Biochemist: Which surface does this nanobody cover on its target, a DUF503 domain-containing protein from a Syntrophomonadaceae bacterium?

The target is: MLILYGTIEIFMPYSNSLKAKRKIVNSLVDRLRKRVNLSISEVDYHDLWQRSLIGFAIVNSNQKELEKYVTYINDTLFNYFSDIEITAFDYDIISIENN

The starting binder is: QVQLQESGGGLVQAGGSLTLSCAVSGLTDSIRTMGWFRQAPGKEREFVAAIDTIIGFAYYTDSVKGRFTISRDNAKNTVFLQMNSLKPEDTAVYYCAASDRGTVSPRLKVSDLDYWGQGTQVTVSS

In silico complex, binder last:
Amino acid sequence: MLILYGTIEIFMPYSNSLKAKRKIVNSLVDRLRKRVNLSISEVDYHDLWQRSLIGFAIVNSNQKELEKYVTYINDTLFNYFSDIEITAFDYDIISIENN
Amino acid sequence: QVQLQESGGGLVQAGGSLTLSCAVSGLTDSIRTMGWFRQAPGKEREFVAAIDTIIGFAYYTDSVKGRFTISRDNAKNTVFLQMNSLKPEDTAVYYCAASDRGTVSPRLKVSDLDYWGQGTQVTVSS
């Protein structure tokens, strides 16, 4: 069993309130959930207007499929959220053996 | 085993340019981060630049932004650091490093990297 997990830090230079930030973050999360079977949420910077840390996890049996999901997440942010800057992207793919 | 071998270091005058190369060999299909660190005499090894091998996301320390560019070749077995507008404070041993994790962030530390090269000296004269 393989698990992809990670975080994405984003900067939203045009967000000028918590309400504006939450709208962007919710739209991003909702778009990814519709296209990928993943767990995803904001995990830090909840009180900051222009920053968010977004955590995600995906289970699969195939490493190449998980690598495609990394590419897909990055491309989705780039293609649909032009007002966002990715400032950090951290992830790992781990193997867990079941008995 | 992953092995890293740097090249391209040398002596250059301030304002000059150098390109560092890092040849990566061995079991490389799990490598998800490649980067460069540097260490000046009497100082700790510090982050310079890193690139993700899957998506090409790159990050630079503030002191080199706009002057240095990290890249990879099409075969993905070599990582480069193009260093332009070099300053005396860029003088250091430059180390190539890699990780099995995708870890490209402003907070990247020496402990986050799994594999290290031997280093190449860069000396910038005033």

Structural biologist: It covers the target's strand from Ile86 to Ile93, nearby Glu9, and a helix bearing Glu67, Val70 and Asn74. Numbering is sequential along each chain, without an antibody scheme. All structures and outcomes here are computed, and confirming them would take experiments.

Biochemist: The first step mutates the binder's CDR2 with Asp52Tyr+Phe57Val. What happens?

Structural biologist: Asp52 hydrogen-bonds to target Tyr91, and Phe57 lies along target Ile86 through Phe89. The pair is predicted to be severely damaging, with no reliable placement of the binder. Crowding at 52 or lost packing at 57 could be responsible.

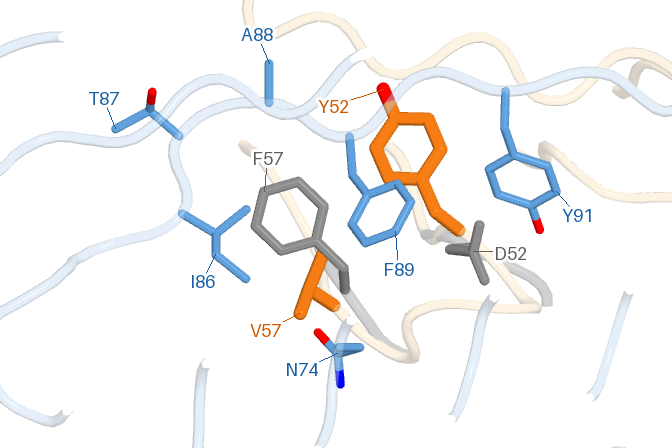
Asp52Tyr+Phe57Val is overlaid on the earlier pose near target Phe89 and Tyr91, with old side chains gray, new ones orange and target residues blue. In every panel, a dashed line is a polar contact in that particular model; the text counts only contacts that most of the models share.

Biochemist: What about Gly102Val+Ser105Gly in CDR3?

Structural biologist: Gly102 makes a backbone-to-backbone hydrogen bond with target Tyr91, and Ser105 touches target Ala88. The variant ranks far lower, and its pose is uncertain. Valine may obstruct the backbone pairing, or the new glycine may loosen the loop.

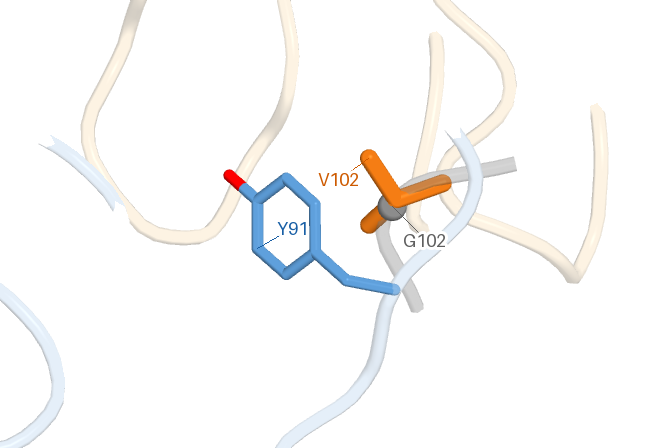
Gly102Val appears beside target Tyr91.

Biochemist: And Thr103Ser?

Structural biologist: Thr103 hydrogen-bonds to target Asp90. The mutation is predicted to be neutral. Serine keeps that bond, suggesting that threonine's methyl group adds little.

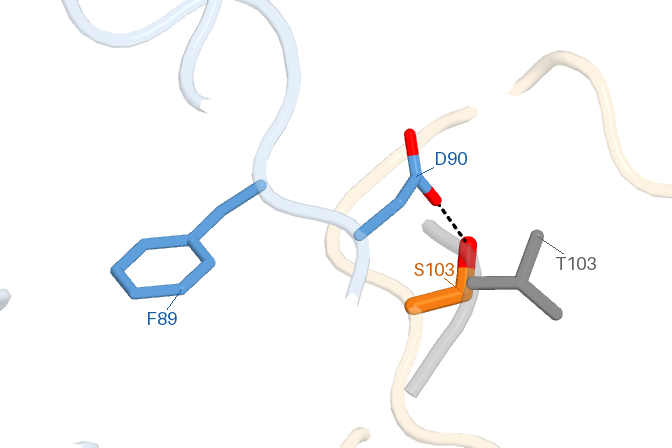
Thr103Ser is shown with target Phe89 and Asp90.

Biochemist: How does Arg32Lys in CDR1 fare?

Structural biologist: Arg32 forms a salt bridge with target Glu67 and rests against Tyr91 and Ile93. Lysine ranks about level. It loses Ile93 but keeps the bridge and Tyr91, so either positive side chain seems adequate.

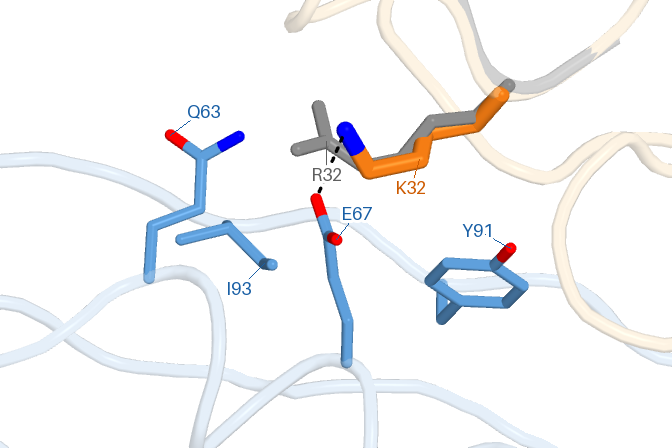
Arg32Lys is drawn among target Glu67, Tyr91 and Ile93.

Biochemist: What does Thr103Arg do?

Structural biologist: It removes the hydroxyl bonded to target Asp90 and is predicted to be tolerated, without gain. Arginine only grazes target Phe89 and Asp90, so the hydrogen bond looks dispensable.

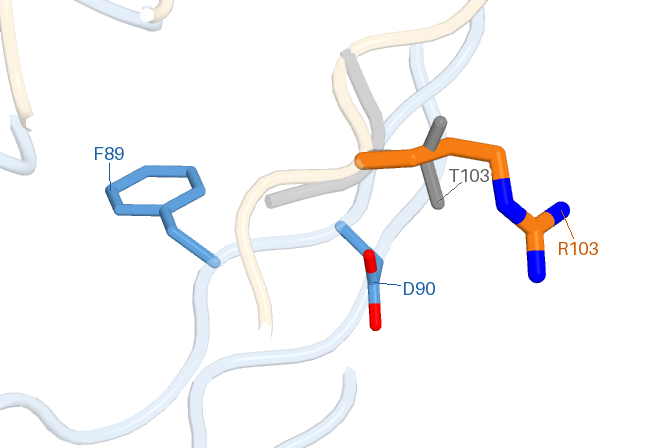
Thr103Arg is seen near target Phe89 and Asp90.

Biochemist: What comes of Asp100Gly+Gly102Gln?

Structural biologist: Asp100 only brushes target Asp92, while Gly102 pairs with Tyr91. This step is predicted to be strongly deleterious. No dependable pose emerges; glutamine may not fit against the strand, though the mutations cannot be separated.

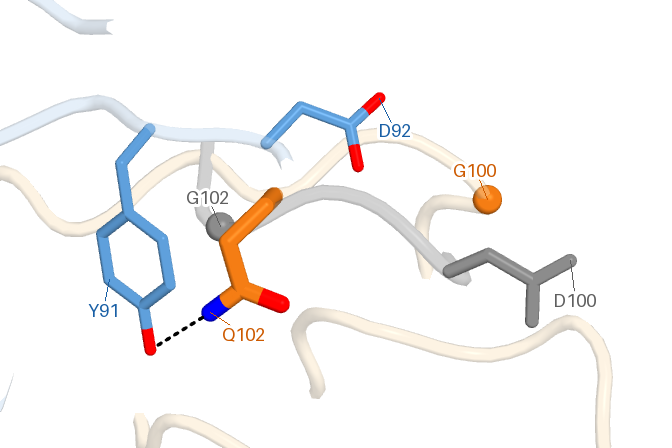
Asp100Gly+Gly102Gln appears with target Tyr91 and Asp92.

Biochemist: And Arg101Lys+Ser105Leu, also in CDR3?

Structural biologist: Arg101 leans on target Asp92, and Ser105 on Ala88. The variant ranks lower. Lysine adds a salt bridge to Asp92, leucine reaches target Ile86, and binder Asp29 gains a backbone hydrogen bond to target Gln63. However, binder Ile55 loses target Phe89, and that hydrophobic packing may outweigh the additions.

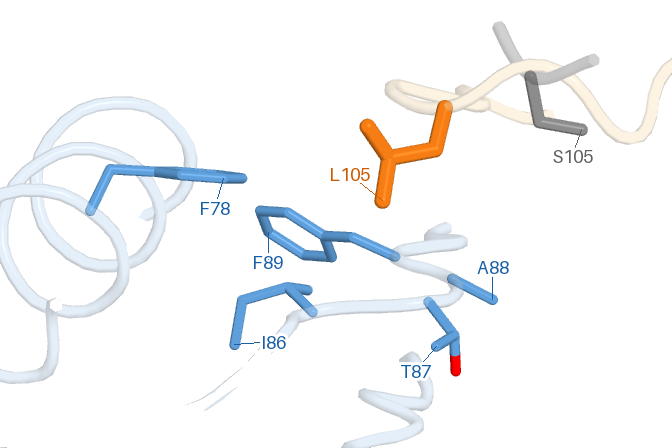
Ser105Leu is shown near target Ile86 and Ala88, with the old binder overlaid on the new pose.

Biochemist: Where does Gly102Tyr+Arg107Asn land?

Structural biologist: Gly102 bonds to target Tyr91, and CDR3's Arg107 forms a salt bridge with target Glu9. The pair ranks far lower, leaving no trustworthy binding geometry. Bulk against the strand and the lost charge are both plausible causes.

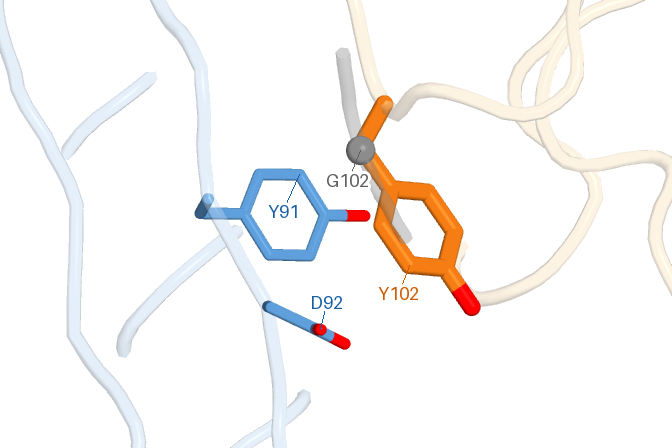
Gly102Tyr is drawn beside target Tyr91 and Asp92.

Biochemist: What about Asp52Asn alone?

Structural biologist: Asp52 both touches and hydrogen-bonds to target Tyr91. Its replacement is predicted to be highly damaging, and the binder cannot be placed with confidence. The amide may be a poorer partner for tyrosine, but no contacts are available to support that. The starting design remains the running best.

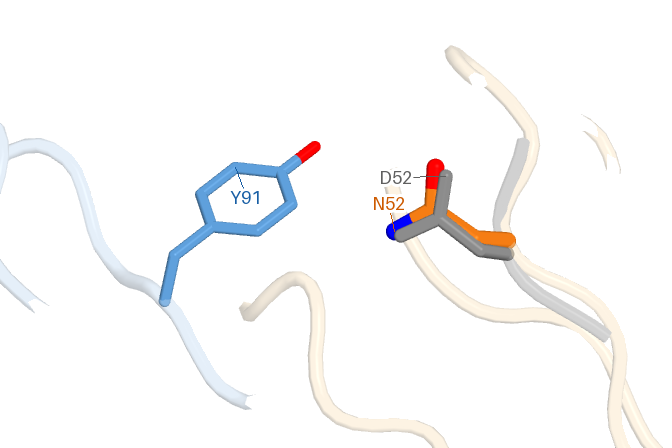
Asp52Asn appears next to target Tyr91.

Biochemist: How about Ile54Leu in CDR2?

Structural biologist: Ile54 sits against Glu67 and Val70 on the target helix. Leucine is predicted to be beneficial and enters the running best. It keeps both contacts and reaches target Tyr91, perhaps because branching farther from the backbone fits better between helix and strand. The gain comes despite binder Arg107 nearing the like-charged target Arg51.

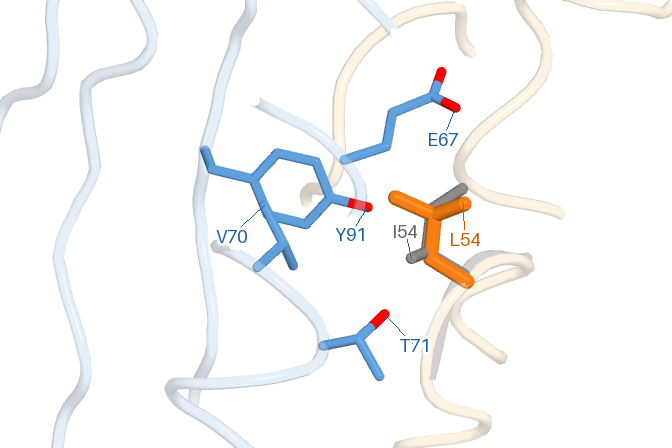
Ile54Leu is shown among target Glu67, Val70 and Tyr91.

Biochemist: And Thr103Ser on this background?

Structural biologist: Threonine still bonds to target Asp90. The ranking hardly moves, so the mutation is not kept. Serine makes the same bond, which probably explains the tie.

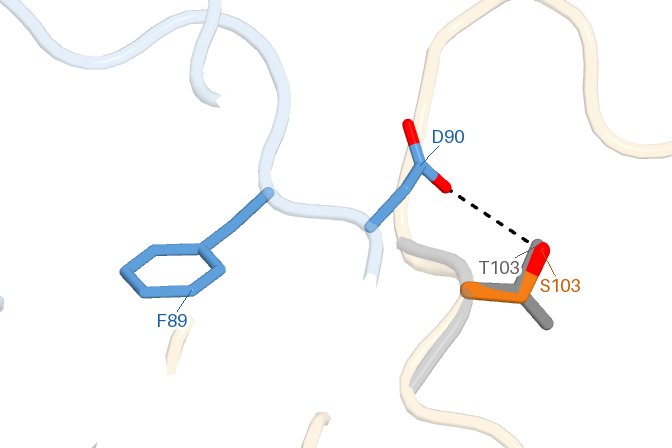
Thr103Ser is drawn with target Phe89 and Asp90.

Biochemist: What follows from Asp52Leu+Phe57Leu?

Structural biologist: Asp52 has its hydrogen bond to target Tyr91, and Phe57 spans target Ile86 through Phe89. The pair ranks higher and is carried forward. Both leucines meet Phe89, and Leu52 also meets Tyr91, so hydrophobic packing on these rings may more than replace the polar bond.

Elsewhere, binder Tyr59 bonds to target Ile86's backbone and touches Thr87, binder Arg32 switches its salt bridge from target Glu67 to Asp92, and binder Leu54 loses Tyr91. Neither mutation can take sole credit.

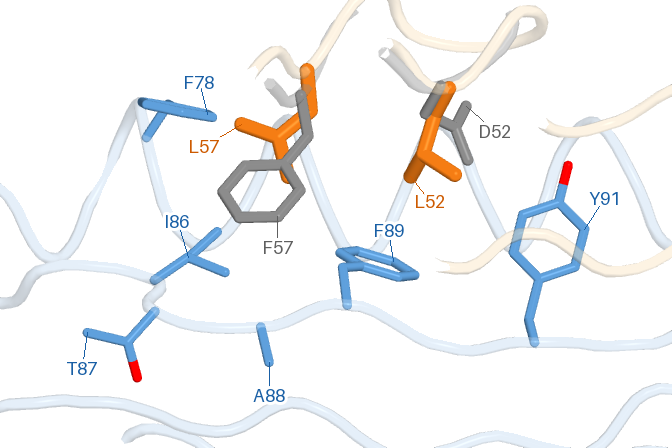
Asp52Leu+Phe57Leu appears along target Ile86 through Phe89 and Tyr91.

Biochemist: Then Leu52Val+Thr103Asn?

Structural biologist: Leu52 contacts target Phe89 and Tyr91, while Thr103 bonds to Asp90. This is predicted to be strongly deleterious. Valine keeps only Tyr91, and asparagine touches Asp90 without a hydrogen bond. These losses apparently outweigh binder Tyr59 reaching target Ala88 and binder Arg101 forming a salt bridge with Asp90.

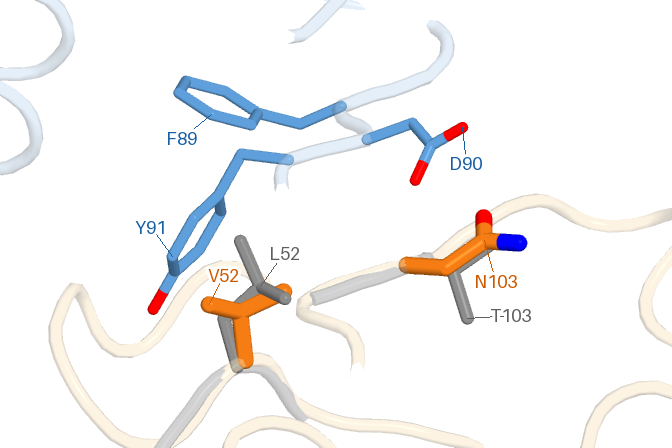
Leu52Val+Thr103Asn is shown with target Phe89, Asp90 and Tyr91.

Biochemist: What of Gly102Ile+Thr103His?

Structural biologist: The old residues hydrogen-bond to target Tyr91 and Asp90, respectively. The variant ranks far below the running best and has no credible pose. Larger side chains may push CDR3 off the strand.

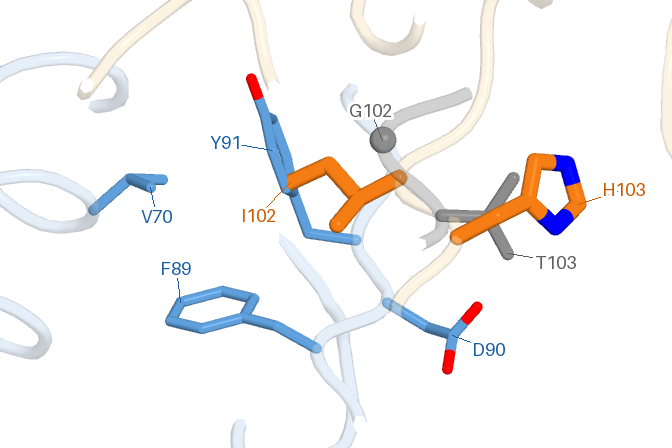
Gly102Ile+Thr103His is overlaid on the earlier pose near target Val70, Asp90 and Tyr91.

Biochemist: How does Thr103Ser+Leu113Phe compare?

Structural biologist: Thr103 bonds to target Asp90, whereas Leu113 in CDR3 has no lasting target contact. The combination is predicted to be advantageous and becomes the running best. Serine keeps the bond, and Phe113 likewise makes no steady contact. Binder Val104 gains packing against target Phe89, while binder Tyr59 loses its bond to Ile86. Serine's earlier neutrality hints that Phe113 helps shape the loop, but no step isolates it.

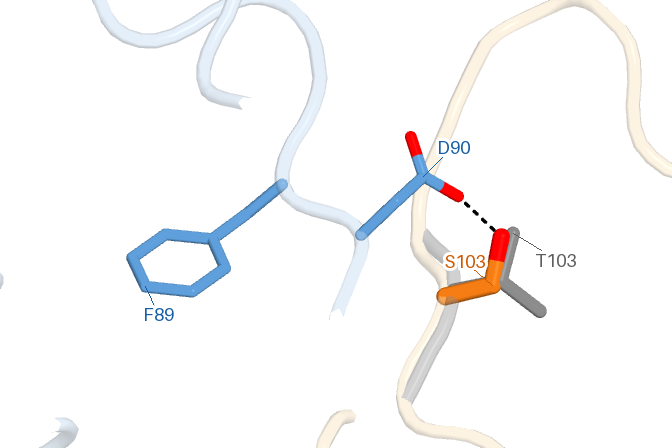
Thr103Ser is seen beside target Phe89 and Asp90.

Biochemist: And Gly102Glu by itself?

Structural biologist: Gly102 still pairs with target Tyr91's backbone. Glutamate is predicted to be severely damaging, with no convincing pose. Here position 102 alone is responsible. Together with the earlier pairs, this suggests that the site needs glycine's small size or backbone freedom.

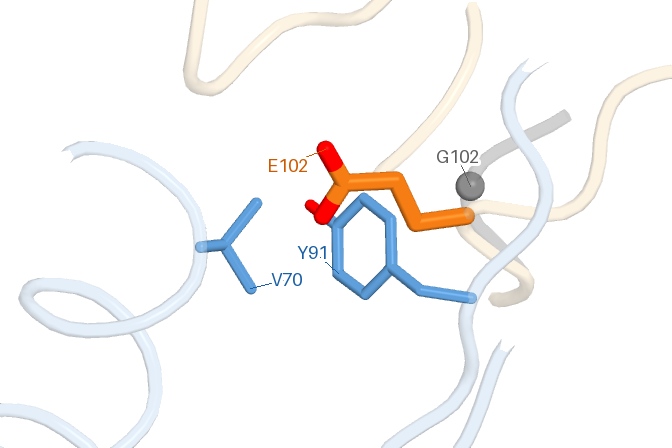
Gly102Glu is overlaid on the earlier pose beside target Val70 and Tyr91.

Biochemist: What does Leu52Val do alone?

Structural biologist: Leu52 lies across target Phe89 and Tyr91. Valine ranks much lower. It loses Phe89 and scarcely reaches Tyr91, and binder Val104 also stops packing against Phe89. Valine is probably too short to serve as a hydrophobic link between the rings.

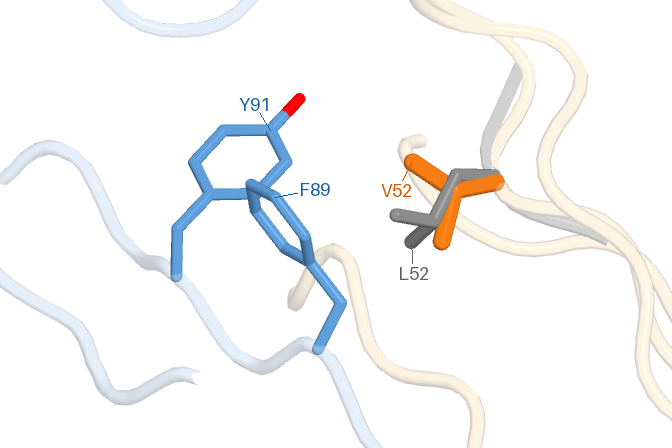
Leu52Val appears with target Phe89 and Tyr91.

Biochemist: And Leu52Ile?

Structural biologist: Starting from those same ring contacts, the mutation is predicted to be neutral, so leucine stays. Isoleucine reaches both target Phe89 and Tyr91, although binder Val104 again loses its packing. Since isoleucine branches like valine but is longer, reach seems to matter more than branching.

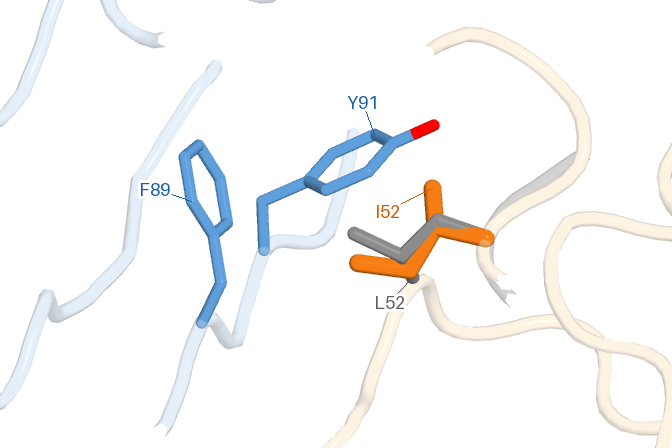
Leu52Ile is drawn beside target Phe89 and Tyr91.

Biochemist: What happens with Leu54Phe?

Structural biologist: Leu54 rests on target Glu67 and Val70. Phenylalanine is predicted to be highly deleterious. It retains only Glu67, and binder Val104's packing against target Phe89 disappears. The rigid ring probably fits poorly against the helix.

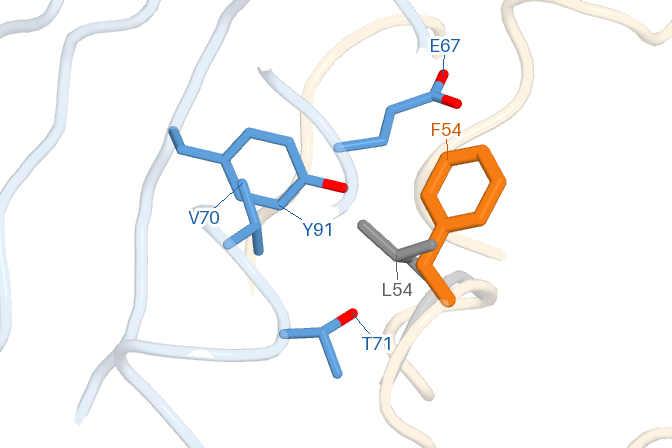
Leu54Phe is shown among target Glu67, Val70, Thr71 and Tyr91.

Biochemist: Which design is best overall?

Structural biologist: The one carrying Asp52Leu+Ile54Leu+Phe57Leu+Thr103Ser+Leu113Phe. It ranks far higher than the start, with a confidently predicted interface.

Its sequence is: QVQLQESGGGLVQAGGSLTLSCAVSGLTDSIRTMGWFRQAPGKEREFVAAILTLIGLAYYTDSVKGRFTISRDNAKNTVFLQMNSLKPEDTAVYYCAASDRGSVSPRLKVSDFDYWGQGTQVTVSS

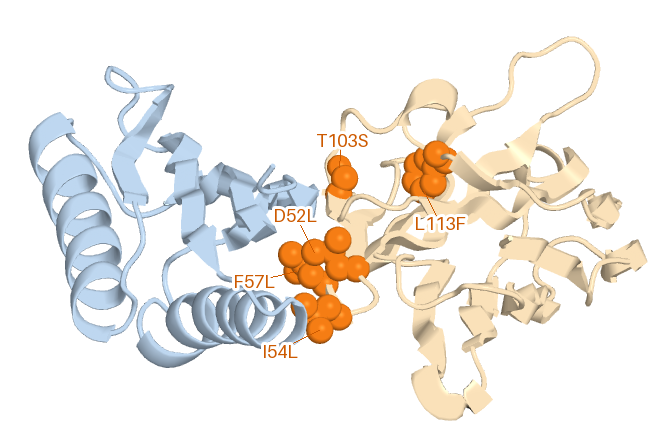
The whole final complex shows the target in pale blue and the binder in pale orange, with side chains that differ from the start as orange spheres.

Biochemist: So what does this target want from a binder?

Structural biologist: The predictions favor medium-sized aliphatic side chains in CDR2: leucine or isoleucine at 52 across target Phe89 and Tyr91, leucine at 54 against target Glu67 and Val70, and Ile55 and Leu57 around Phe89. They also favor CDR3 pairing with the target strand, through backbone bonds from binder Gly102 to Tyr91 and binder Val104 to Phe89.

Around that core, binder Arg32 and Arg107 complement target Asp92 and Glu9. Binder position 103 is more permissive, with serine or threonine bonding to target Asp90, and Phe113 may help indirectly. The predictions argue against replacing Gly102, putting valine or asparagine at 52, or putting phenylalanine at 54.